User: What surface does this nanobody cover on its target, a radical SAM protein?

Target: MSWNFIIDDRLGIPLPHFEKEWEEYTEEERSIILLHWEEIRGTIPDHVKRLERIIIAKQNQLNIEDNFKYSCQLNSEIADLAGTINELHLWFRVNQDVTASAAHH

Starting nanobody: QLQLVESGGGLVQAGGSLRLSCTASGRPRVMGWFRQGPGKEREFVALINLRTGNTYYADSVKGRFTISRDNAKNTLYLQMNSLKSEDTAVYYCAATAPSPDPASITVYWGKGTRVTVSS

Computed backbone of the complex, before any changes:
């Protein structure tokens, strides 16, 4: 195939990779890619909820943590998870138009 | 294993309406309709993301066809209005299900229902 979806380890979802321009795919090929992306996009809210639960647990630990170094580590981990959630929200908004150019590469 | 059964095809005059149904045995997350006209490749008609409600339509059917669902019956519909002779085709229901490899999907197809639009 001239496209595939590859797991992004940090985001936990497959992302599309194209070997040619969007316009070079047939309408049937673009439709199959869209079916696949819509399936993956539908899982994004579940991933966000999972990360939010982890953040809450770390925030609760931070609230009672007396060790300054460990508190700084918890804060850094929370910030990284929040960044991952923000990126997941951006991917959730990616629009795959069957007839439009692949300008979002 | 996801099974799809289409119904509602038939003969209809140009300008008429027809409603197709597709019943799924599982709980797919994305469903859609494709069609194959005489001597043509199968082409996209419409899809719906069953989790978000987002719909997408081929340009040739926008404004005339509406995809919808009945969550209680796990049924997908295609309401086809203002039918034209070029809408004559076998209409296939399609659905996706996640595979054990999250980087791939399985697309399940129904056996199709025939729609003939006479002038």
């Amino acid at each position: 195939m001239s496209w595939n979806f590859i797991i992004d380890d940090r985001l936990g979802i497959p992302l599309p990779h194209f070997e040619k321009e969007w316009e070079e795919y047939t309408e049937e090929e673009r439709s199959i890619i869209l079916l696949h992306w819509e399936e993956i996009r539908g899982t994004i809210p579940d991933h966000v909820k999972r990360l939010e639960r982890i953040i809450i647990a770390k925030q609760n630990q931070l609230n009672i943590e007396d060790n300054f170094k460990y508190s700084c580590q918890l804060n850094s981990e929370i910030a990284d998870l929040a960044g991952t959630i923000n990126e997941l929200h951006l991917w959730f908004r990616v629009n795959q138009d069957v007839t439009a150019s692949a300008a979002h590469h | 294993q996801l099974q799809l059964v289409e119904s509602g095809g038939g003969l209809v005059q140009a300008g008429g309406s027809l409603r197709l149904s597709c019943t799924a045995s599982g709980r797919p997350r994305v469903m859609g309709w494709f069609r194959q006209g005489p001597g043509k490749e199968r082409e996209f008609v419409a899809l719906i993301n069953l989790r978000t409600g987002n719909t997408y339509y081929a340009d040739s059917v926008k404004g005339r066809f509406t995809i919808s669902r009945d969550n209680a019956k796990n049924t997908l519909y295609l309401q086809m209005n203002s039918l034209k002779s070029e809408d004559t085709a076998v209409y296939y229901c399609a659905a996706t299900a996640p595979s054990p490899d999250p980087a791939s999907i399985t697309v399940y197809w129904g056996k199709g229902t025939r729609v003939t639009v006479s002038s």

Expert: Mainly a helical face, where the target's hydrophobic Leu34 and Leu35 lie beside His36 and the acidic Glu38, Glu39 and Asp46. Target Ile7 and Pro14 border it from nearby strands. Numbering is sequential along each chain, with no antibody scheme. All structures and binding outcomes here are computed predictions, not measurements.

User: Binder Ile105 rests against target His36 and Glu39. Is the I105T variant predicted to bind worse than the start, our reference?

Expert: Yes, it is worse, and no reliable pose emerges. Threonine is smaller and more polar, so it may cover this patch less well.

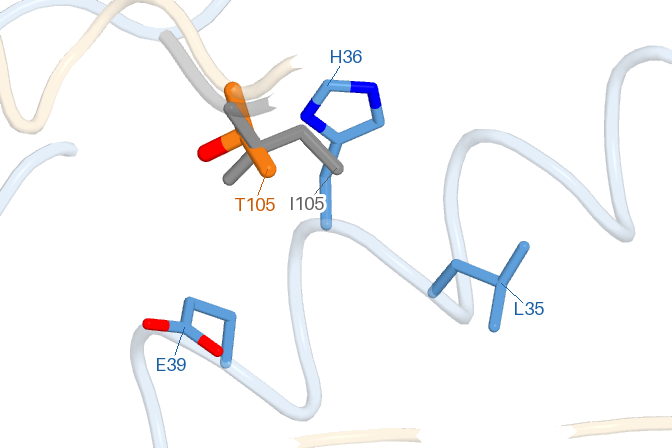
I105T near target Leu35, His36 and Glu39, with the old side chain gray, the new one orange and target residues blue. Here and below, any dashes link polar atoms that lie close in one sampled model; some don't hold up in repeat predictions, and the text doesn't count them.

User: Binder Arg29 and Arg51 form salt bridges with target Glu39 and Asp46 respectively, and binder Thr52 touches target Phe92. Evaluate the effect of R29S, R51N and T52S on affinity.

Expert: Predicted affinity decreases, and the placement is uncertain. Removing positive charges facing an acidic helix is a plausible cause, though the substitutions are not separated here.

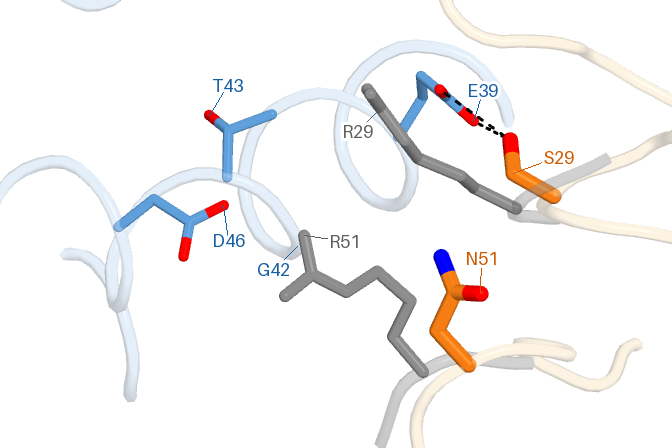
R29S and R51N with target Glu39, Gly42, Thr43 and Asp46.

User: Binder Pro102 lies against target Ile7. Is binding better after P102L, or not?

Expert: Better, yes, in the prediction, and this variant becomes the reference. Leu102 reaches target Pro14, Ile40 and Thr43, while its backbone hydrogen-bonds to target His36. The longer side chain probably fills space between strand and helix.

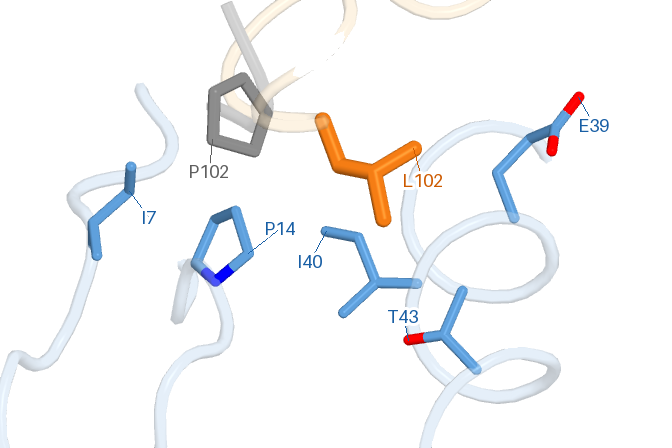
P102L among target Ile7, Pro14, Ile40 and Thr43.

User: Binder Arg29 still pairs with target Glu39. Does R29S alone impair binding?

Expert: Yes, predicted binding is impaired. Ser29 hydrogen-bonds to target Glu39 instead, and binder Arg51 loses its bridge to target Asp46. A neutral hydroxyl seems a poor replacement for charge pairing.

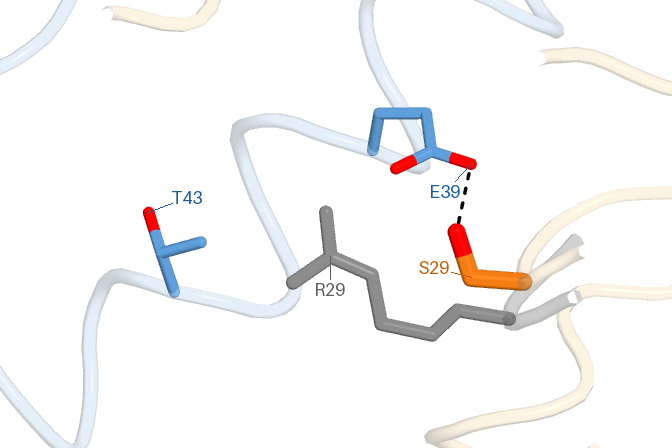
R29S beside target Glu39 and Thr43.

User: Binder Leu102 contacts target Pro14, Ile40 and Thr43, binder Ala103 grazes target Phe5, Pro14 and His36, and binder Ile105 leans on that histidine. Is the variant with L102P, A103L and I105S worse than the reference?

Expert: Yes, it is predicted to be far worse, with no dependable pose. Lost hydrophobic contact at 102 and 105, or crowding at 103, could contribute.

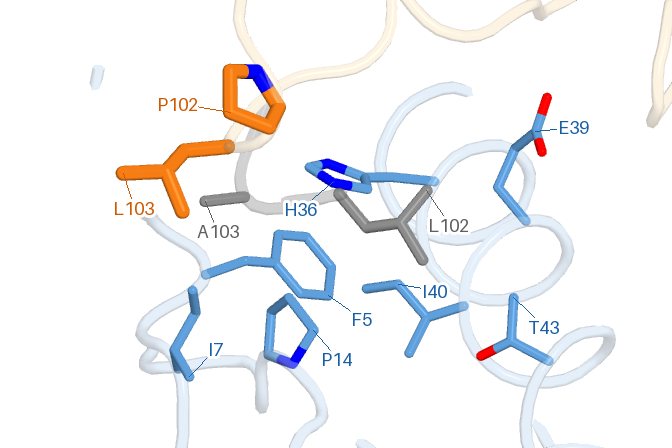
L102P and A103L overlaid on the reference pose, near target Phe5, Ile7, Pro14 and His36.

User: Binder Arg51 bonds to target Asp46 and the Gly42 backbone, binder Thr52 skims target Glu38 and Arg41, and binder Ile105 meets target His36. How do R51L, T52L and I105T affect affinity?

Expert: There is no discernible effect on predicted affinity, so the reference stays. Leu51 touches target Gly42, Leu52 covers target Arg41, Gly42 and Phe92, and Thr105 hydrogen-bonds to target His36 and touches Glu39. New packing may offset the lost salt bridge. I105T, unfavorable earlier, is tolerated in this combination.

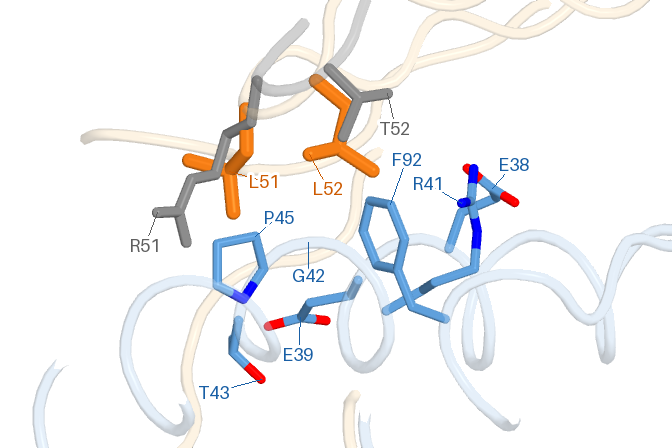
R51L and T52L with target Arg41, Gly42 and Phe92.

User: Binder Val30 sits against target Leu35, Glu38 and Glu39, binder Leu47 meets target Leu34 and Leu35, and binder Asn54 just reaches target Arg41. Is binding better after V30W, L47I and N54E, or not?

Expert: No, it is predicted to be much worse, and the complex is poorly defined. Tryptophan may be too large for valine's central site, and glutamate adds negative charge near an acidic face.

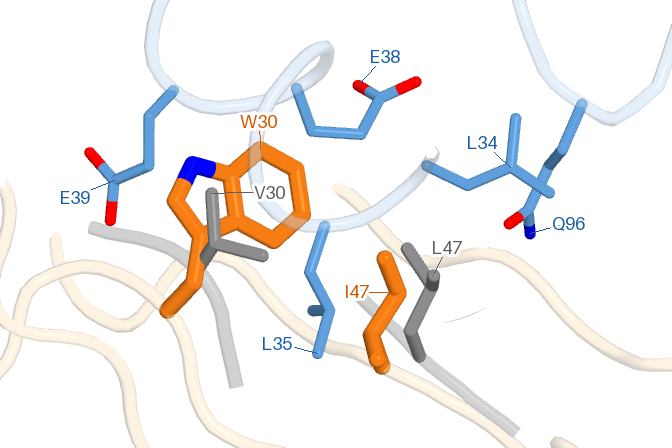
V30W and L47I with target Leu34, Leu35, Glu38 and Glu39.

User: Binder Ile105 contacts target His36. Does I105Q impair binding?

Expert: Yes, modelled binding is severely impaired, leaving no trustworthy contacts to inspect. A flexible, polar amide presumably cannot replace isoleucine's compact hydrophobic surface.

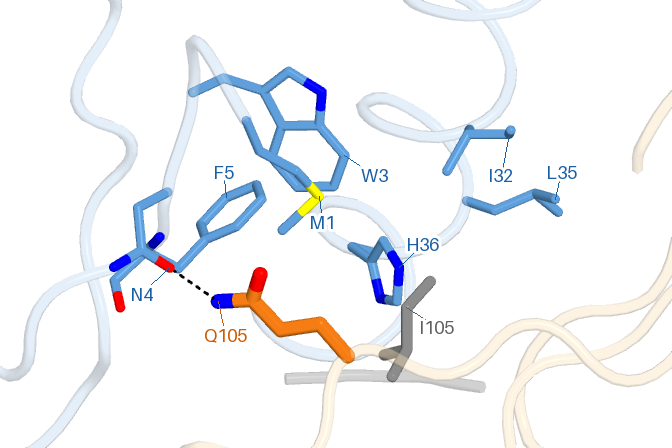
I105Q near target Phe5, Ile32, Leu35 and His36.

User: Binder Ser104 only brushes target His36. Is the S104D variant worse at binding than the reference?

Expert: Yes, far worse by prediction, with no settled pose. So slight a contact does not explain the loss. The added negative charge or a changed loop shape might.

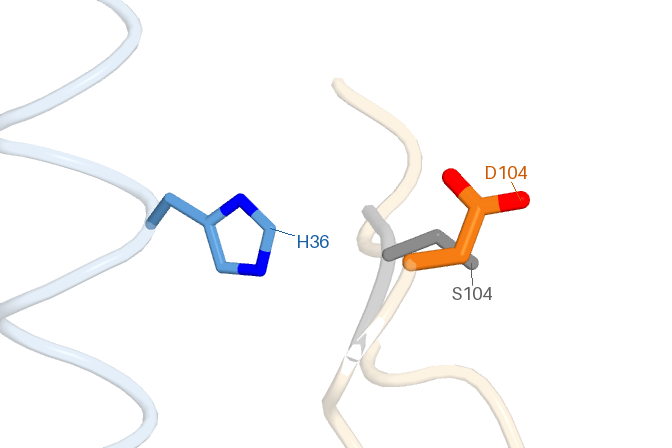
S104D beside target His36.

User: Binder Asn49 hydrogen-bonds to the side chain and backbone of target Glu38, which binder Thr52 hardly reaches. Binder Leu102 lies against target Pro14, Ile40 and Thr43. Evaluate N49G, T52S and L102P together.

Expert: Predicted affinity increases greatly, and all three carry forward into the new reference. Gly49 makes little contact, Ser52 now hydrogen-bonds to target Glu38, and Pro102 returns to target Ile7. Binder Arg29 gains packing along target Glu39, Gly42 and Thr43. Smaller residues at 49 and 52 may let the binder settle better onto the helix, though no single substitution can take the credit.

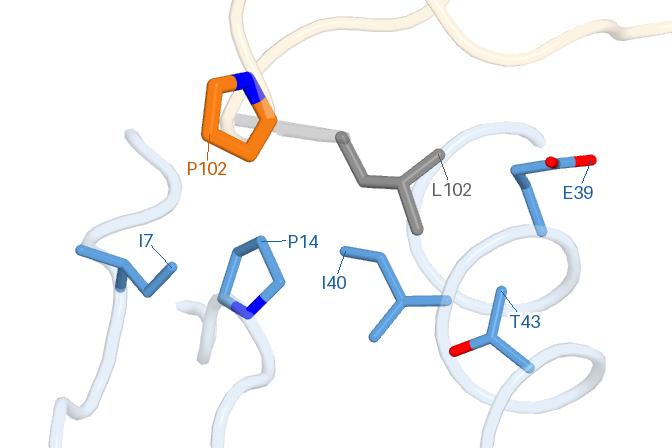
L102P among target Ile7, Pro14, Ile40 and Thr43.

User: Binder Leu47 touches target Leu35. Binder Tyr56 rests on target Leu34 and hydrogen-bonds to target Glu38, which binder Gly49 grazes. Is binding better after L47N, G49D and Y56W, or not?

Expert: No, computed binding is far worse, without a credible pose. Likely liabilities are less hydrophobic cover at 47, an acid beside target Glu38, and the missing tyrosine hydroxyl.

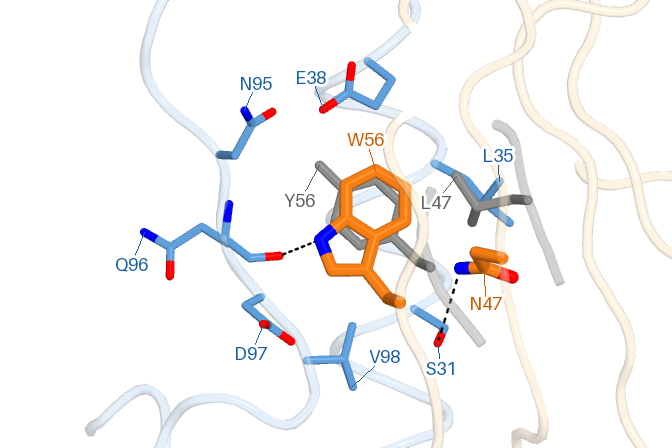
L47N and Y56W near target Ser31, Leu35, Glu38 and Gln96.

User: Binder Arg29 now bridges to target Glu39 and Asp46 while lying along Gly42 and Thr43. Does R29S impair binding in this reference?

Expert: Yes, predicted binding is greatly impaired. Ser29 scarcely reaches target Glu39, and binder Thr96 loses its packing there. The penalty is larger than before, probably because arginine does more in this arrangement.

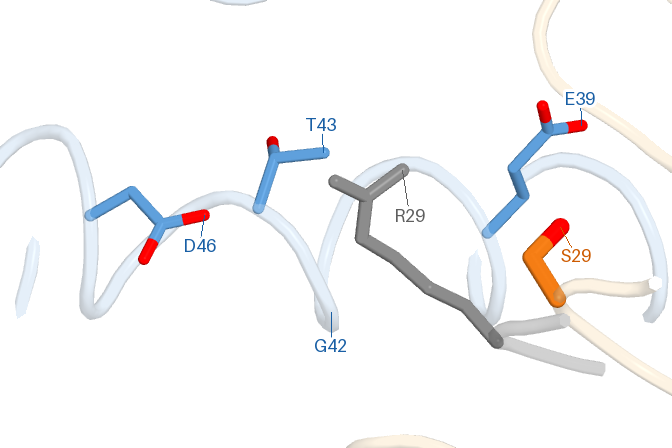
R29S with target Glu39, Gly42, Thr43 and Asp46.

User: Binder Gly49 is near target Glu38, binder Arg51 bonds to target Gly42 and Asp46, and binder Pro102 meets target Ile7. Is the variant with G49D, R51I and P102L worse than the reference?

Expert: Yes, it is predicted to bind far worse and cannot be placed reliably. Since P102L helped earlier, adding an acid and removing a positive charge opposite the acidic helix are the likelier causes.

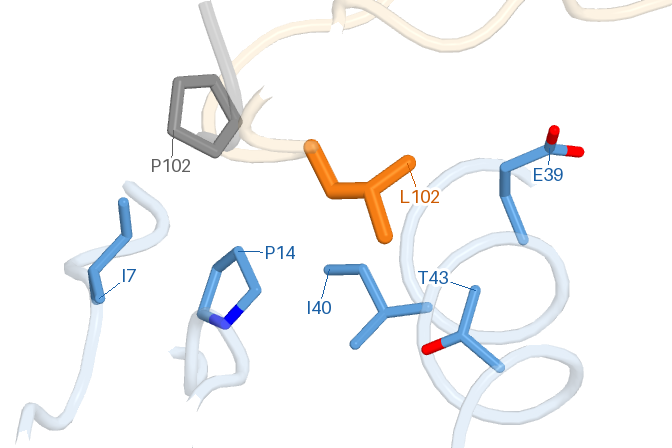
P102L near target Ile7, Pro14, Glu39 and Thr43.

User: Binder Leu47 rests on target Leu35. Evaluate the effect of L47Y on affinity.

Expert: Predicted affinity falls sharply, and the pose is unresolved. Tyrosine's rigid ring may not fit the space that leucine fills.

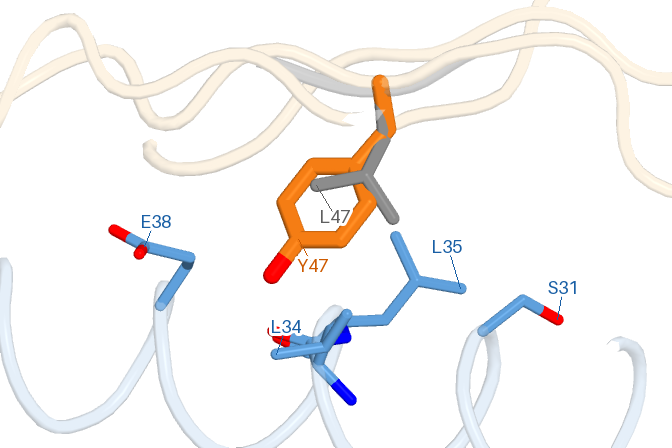
L47Y overlaid on the reference pose, with target Ser31, Leu34, Leu35 and Glu38.

User: Binder Arg51 pairs with target Asp46, binder Ser52 bonds to target Glu38, and binder Ile105 covers target Leu35, His36 and Glu39. Is binding better after R51N, S52D and I105A, or not?

Expert: No, it is expected to be much worse, and no clear arrangement appears. Aspartate may repel target Glu38, while the other substitutions give up a salt bridge and hydrophobic bulk.

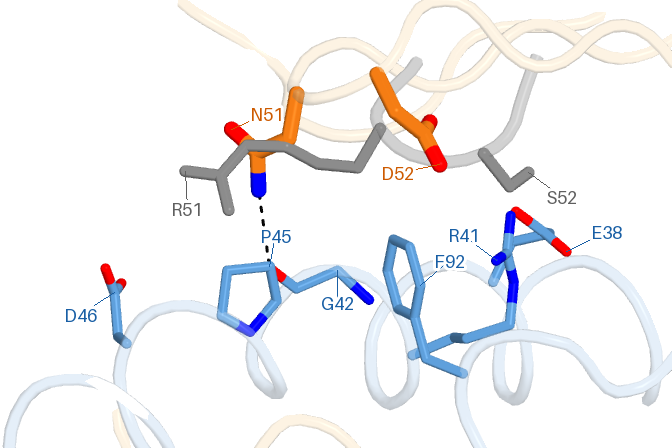
R51N and S52D with target Glu38, Arg41, Gly42 and Asp46.

User: Binder Thr96 touches target Leu35 and Glu39, hydrogen-bonding to the latter. Does T96Y impair binding?

Expert: Yes, modelled binding is impaired. Tyr96 touches the same residues but lacks the hydrogen bond. Binder Phe34 also loses its packing against target Leu35, as does binder Ile105 against target Glu39, suggesting that the ring displaces its neighbors.

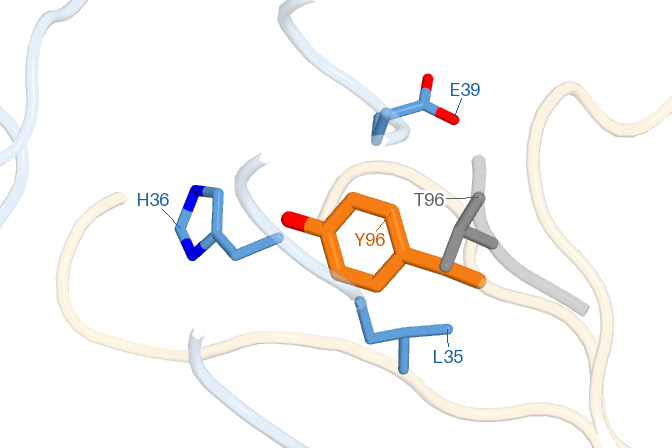
T96Y beside target Leu35, His36 and Glu39.

User: Binder Ser52 and Tyr56 both hydrogen-bond to target Glu38, and binder Pro102 touches target Ile7. Is the variant with S52G, Y56H and P102V worse than the reference?

Expert: Yes, predicted binding is far worse, and the new contacts are uncertain. Removing the hydroxyls that hold target Glu38 could explain it, although losing proline may also loosen its loop.

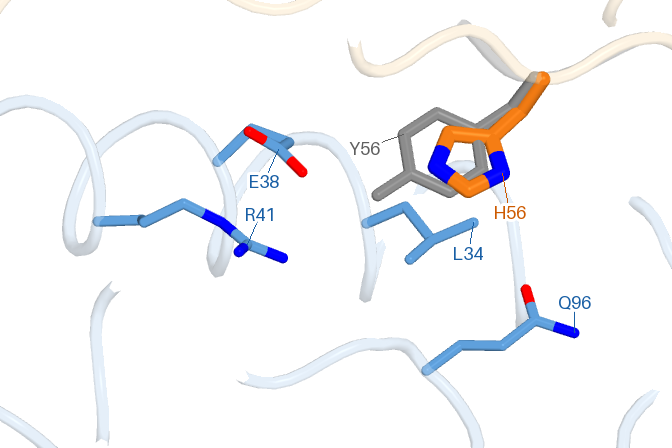
Y56H overlaid on the reference pose, with target Leu34, Glu38, Arg41 and Gln96.

User: Binder Leu47 meets target Leu35, binder Tyr56 meets target Leu34 and Glu38, and binder Pro102 meets target Ile7. Do L47H, Y56L and P102R impair binding?

Expert: Yes, heavily, according to the prediction, which yields no convincing pose. Polar residues at 47 and 102 probably suit their hydrophobic partners poorly, and leucine cannot supply tyrosine's hydrogen bond.

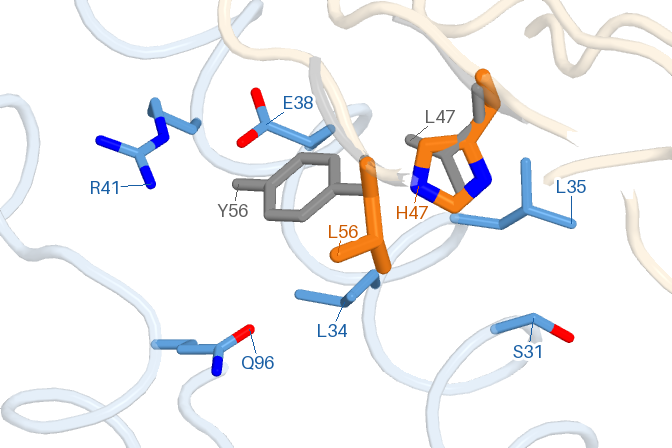
L47H and Y56L overlaid on the reference pose, near target Leu34, Leu35 and Glu38.

User: Which design ranks best overall, and what does this target want from a binder?

Expert: The best differs from the start by N49G and T52S, since P102L is reversed along the way, and it is predicted to bind far better.

Its sequence: QLQLVESGGGLVQAGGSLRLSCTASGRPRVMGWFRQGPGKEREFVALIGLRSGNTYYADSVKGRFTISRDNAKNTLYLQMNSLKSEDTAVYYCAATAPSPDPASITVYWGKGTRVTVSS

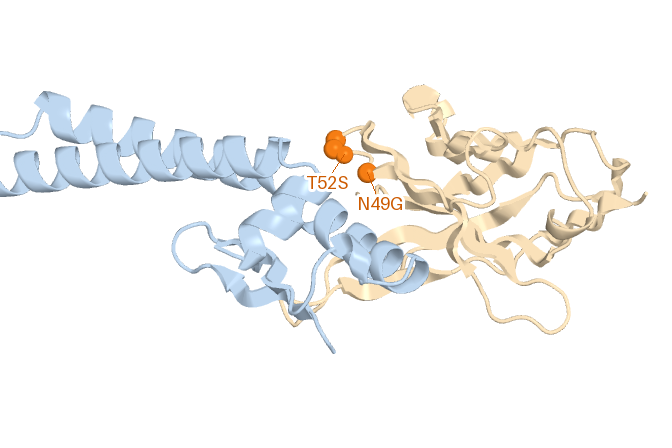
The whole final complex, with the target pale blue, the binder pale orange and side chains that differ from the start as orange spheres.

The predictions favor a binder that covers the helix's leucines and complements its acids. Binder Val30, Phe34, Leu47 and Ile105 supply hydrophobic contact around target Leu35, with binder Pro102 on target Ile7 at the edge. Leucine also serves at 102 in the starting background.

Among charged residues, they favor binder Arg29 most clearly, reaching target Glu39 and Asp46. Binder Arg51 also pairs with target Asp46, though leucine is tolerated there in one combination. Hydroxyls complete the interface: binder Ser52 and Tyr56 join binder Asn54 in bonding to target Glu38, and binder Thr96 bonds to target Glu39. Glycine at 49 is favored in company with serine at 52.

The predictions disfavor tyrosine at binder positions 47 and 96, serine at 29, a lone polar replacement at 105, and aspartate at 104. Acids at 49, 52 and 54 and tryptophan at 30 also look best avoided, though that evidence comes only from combined substitutions.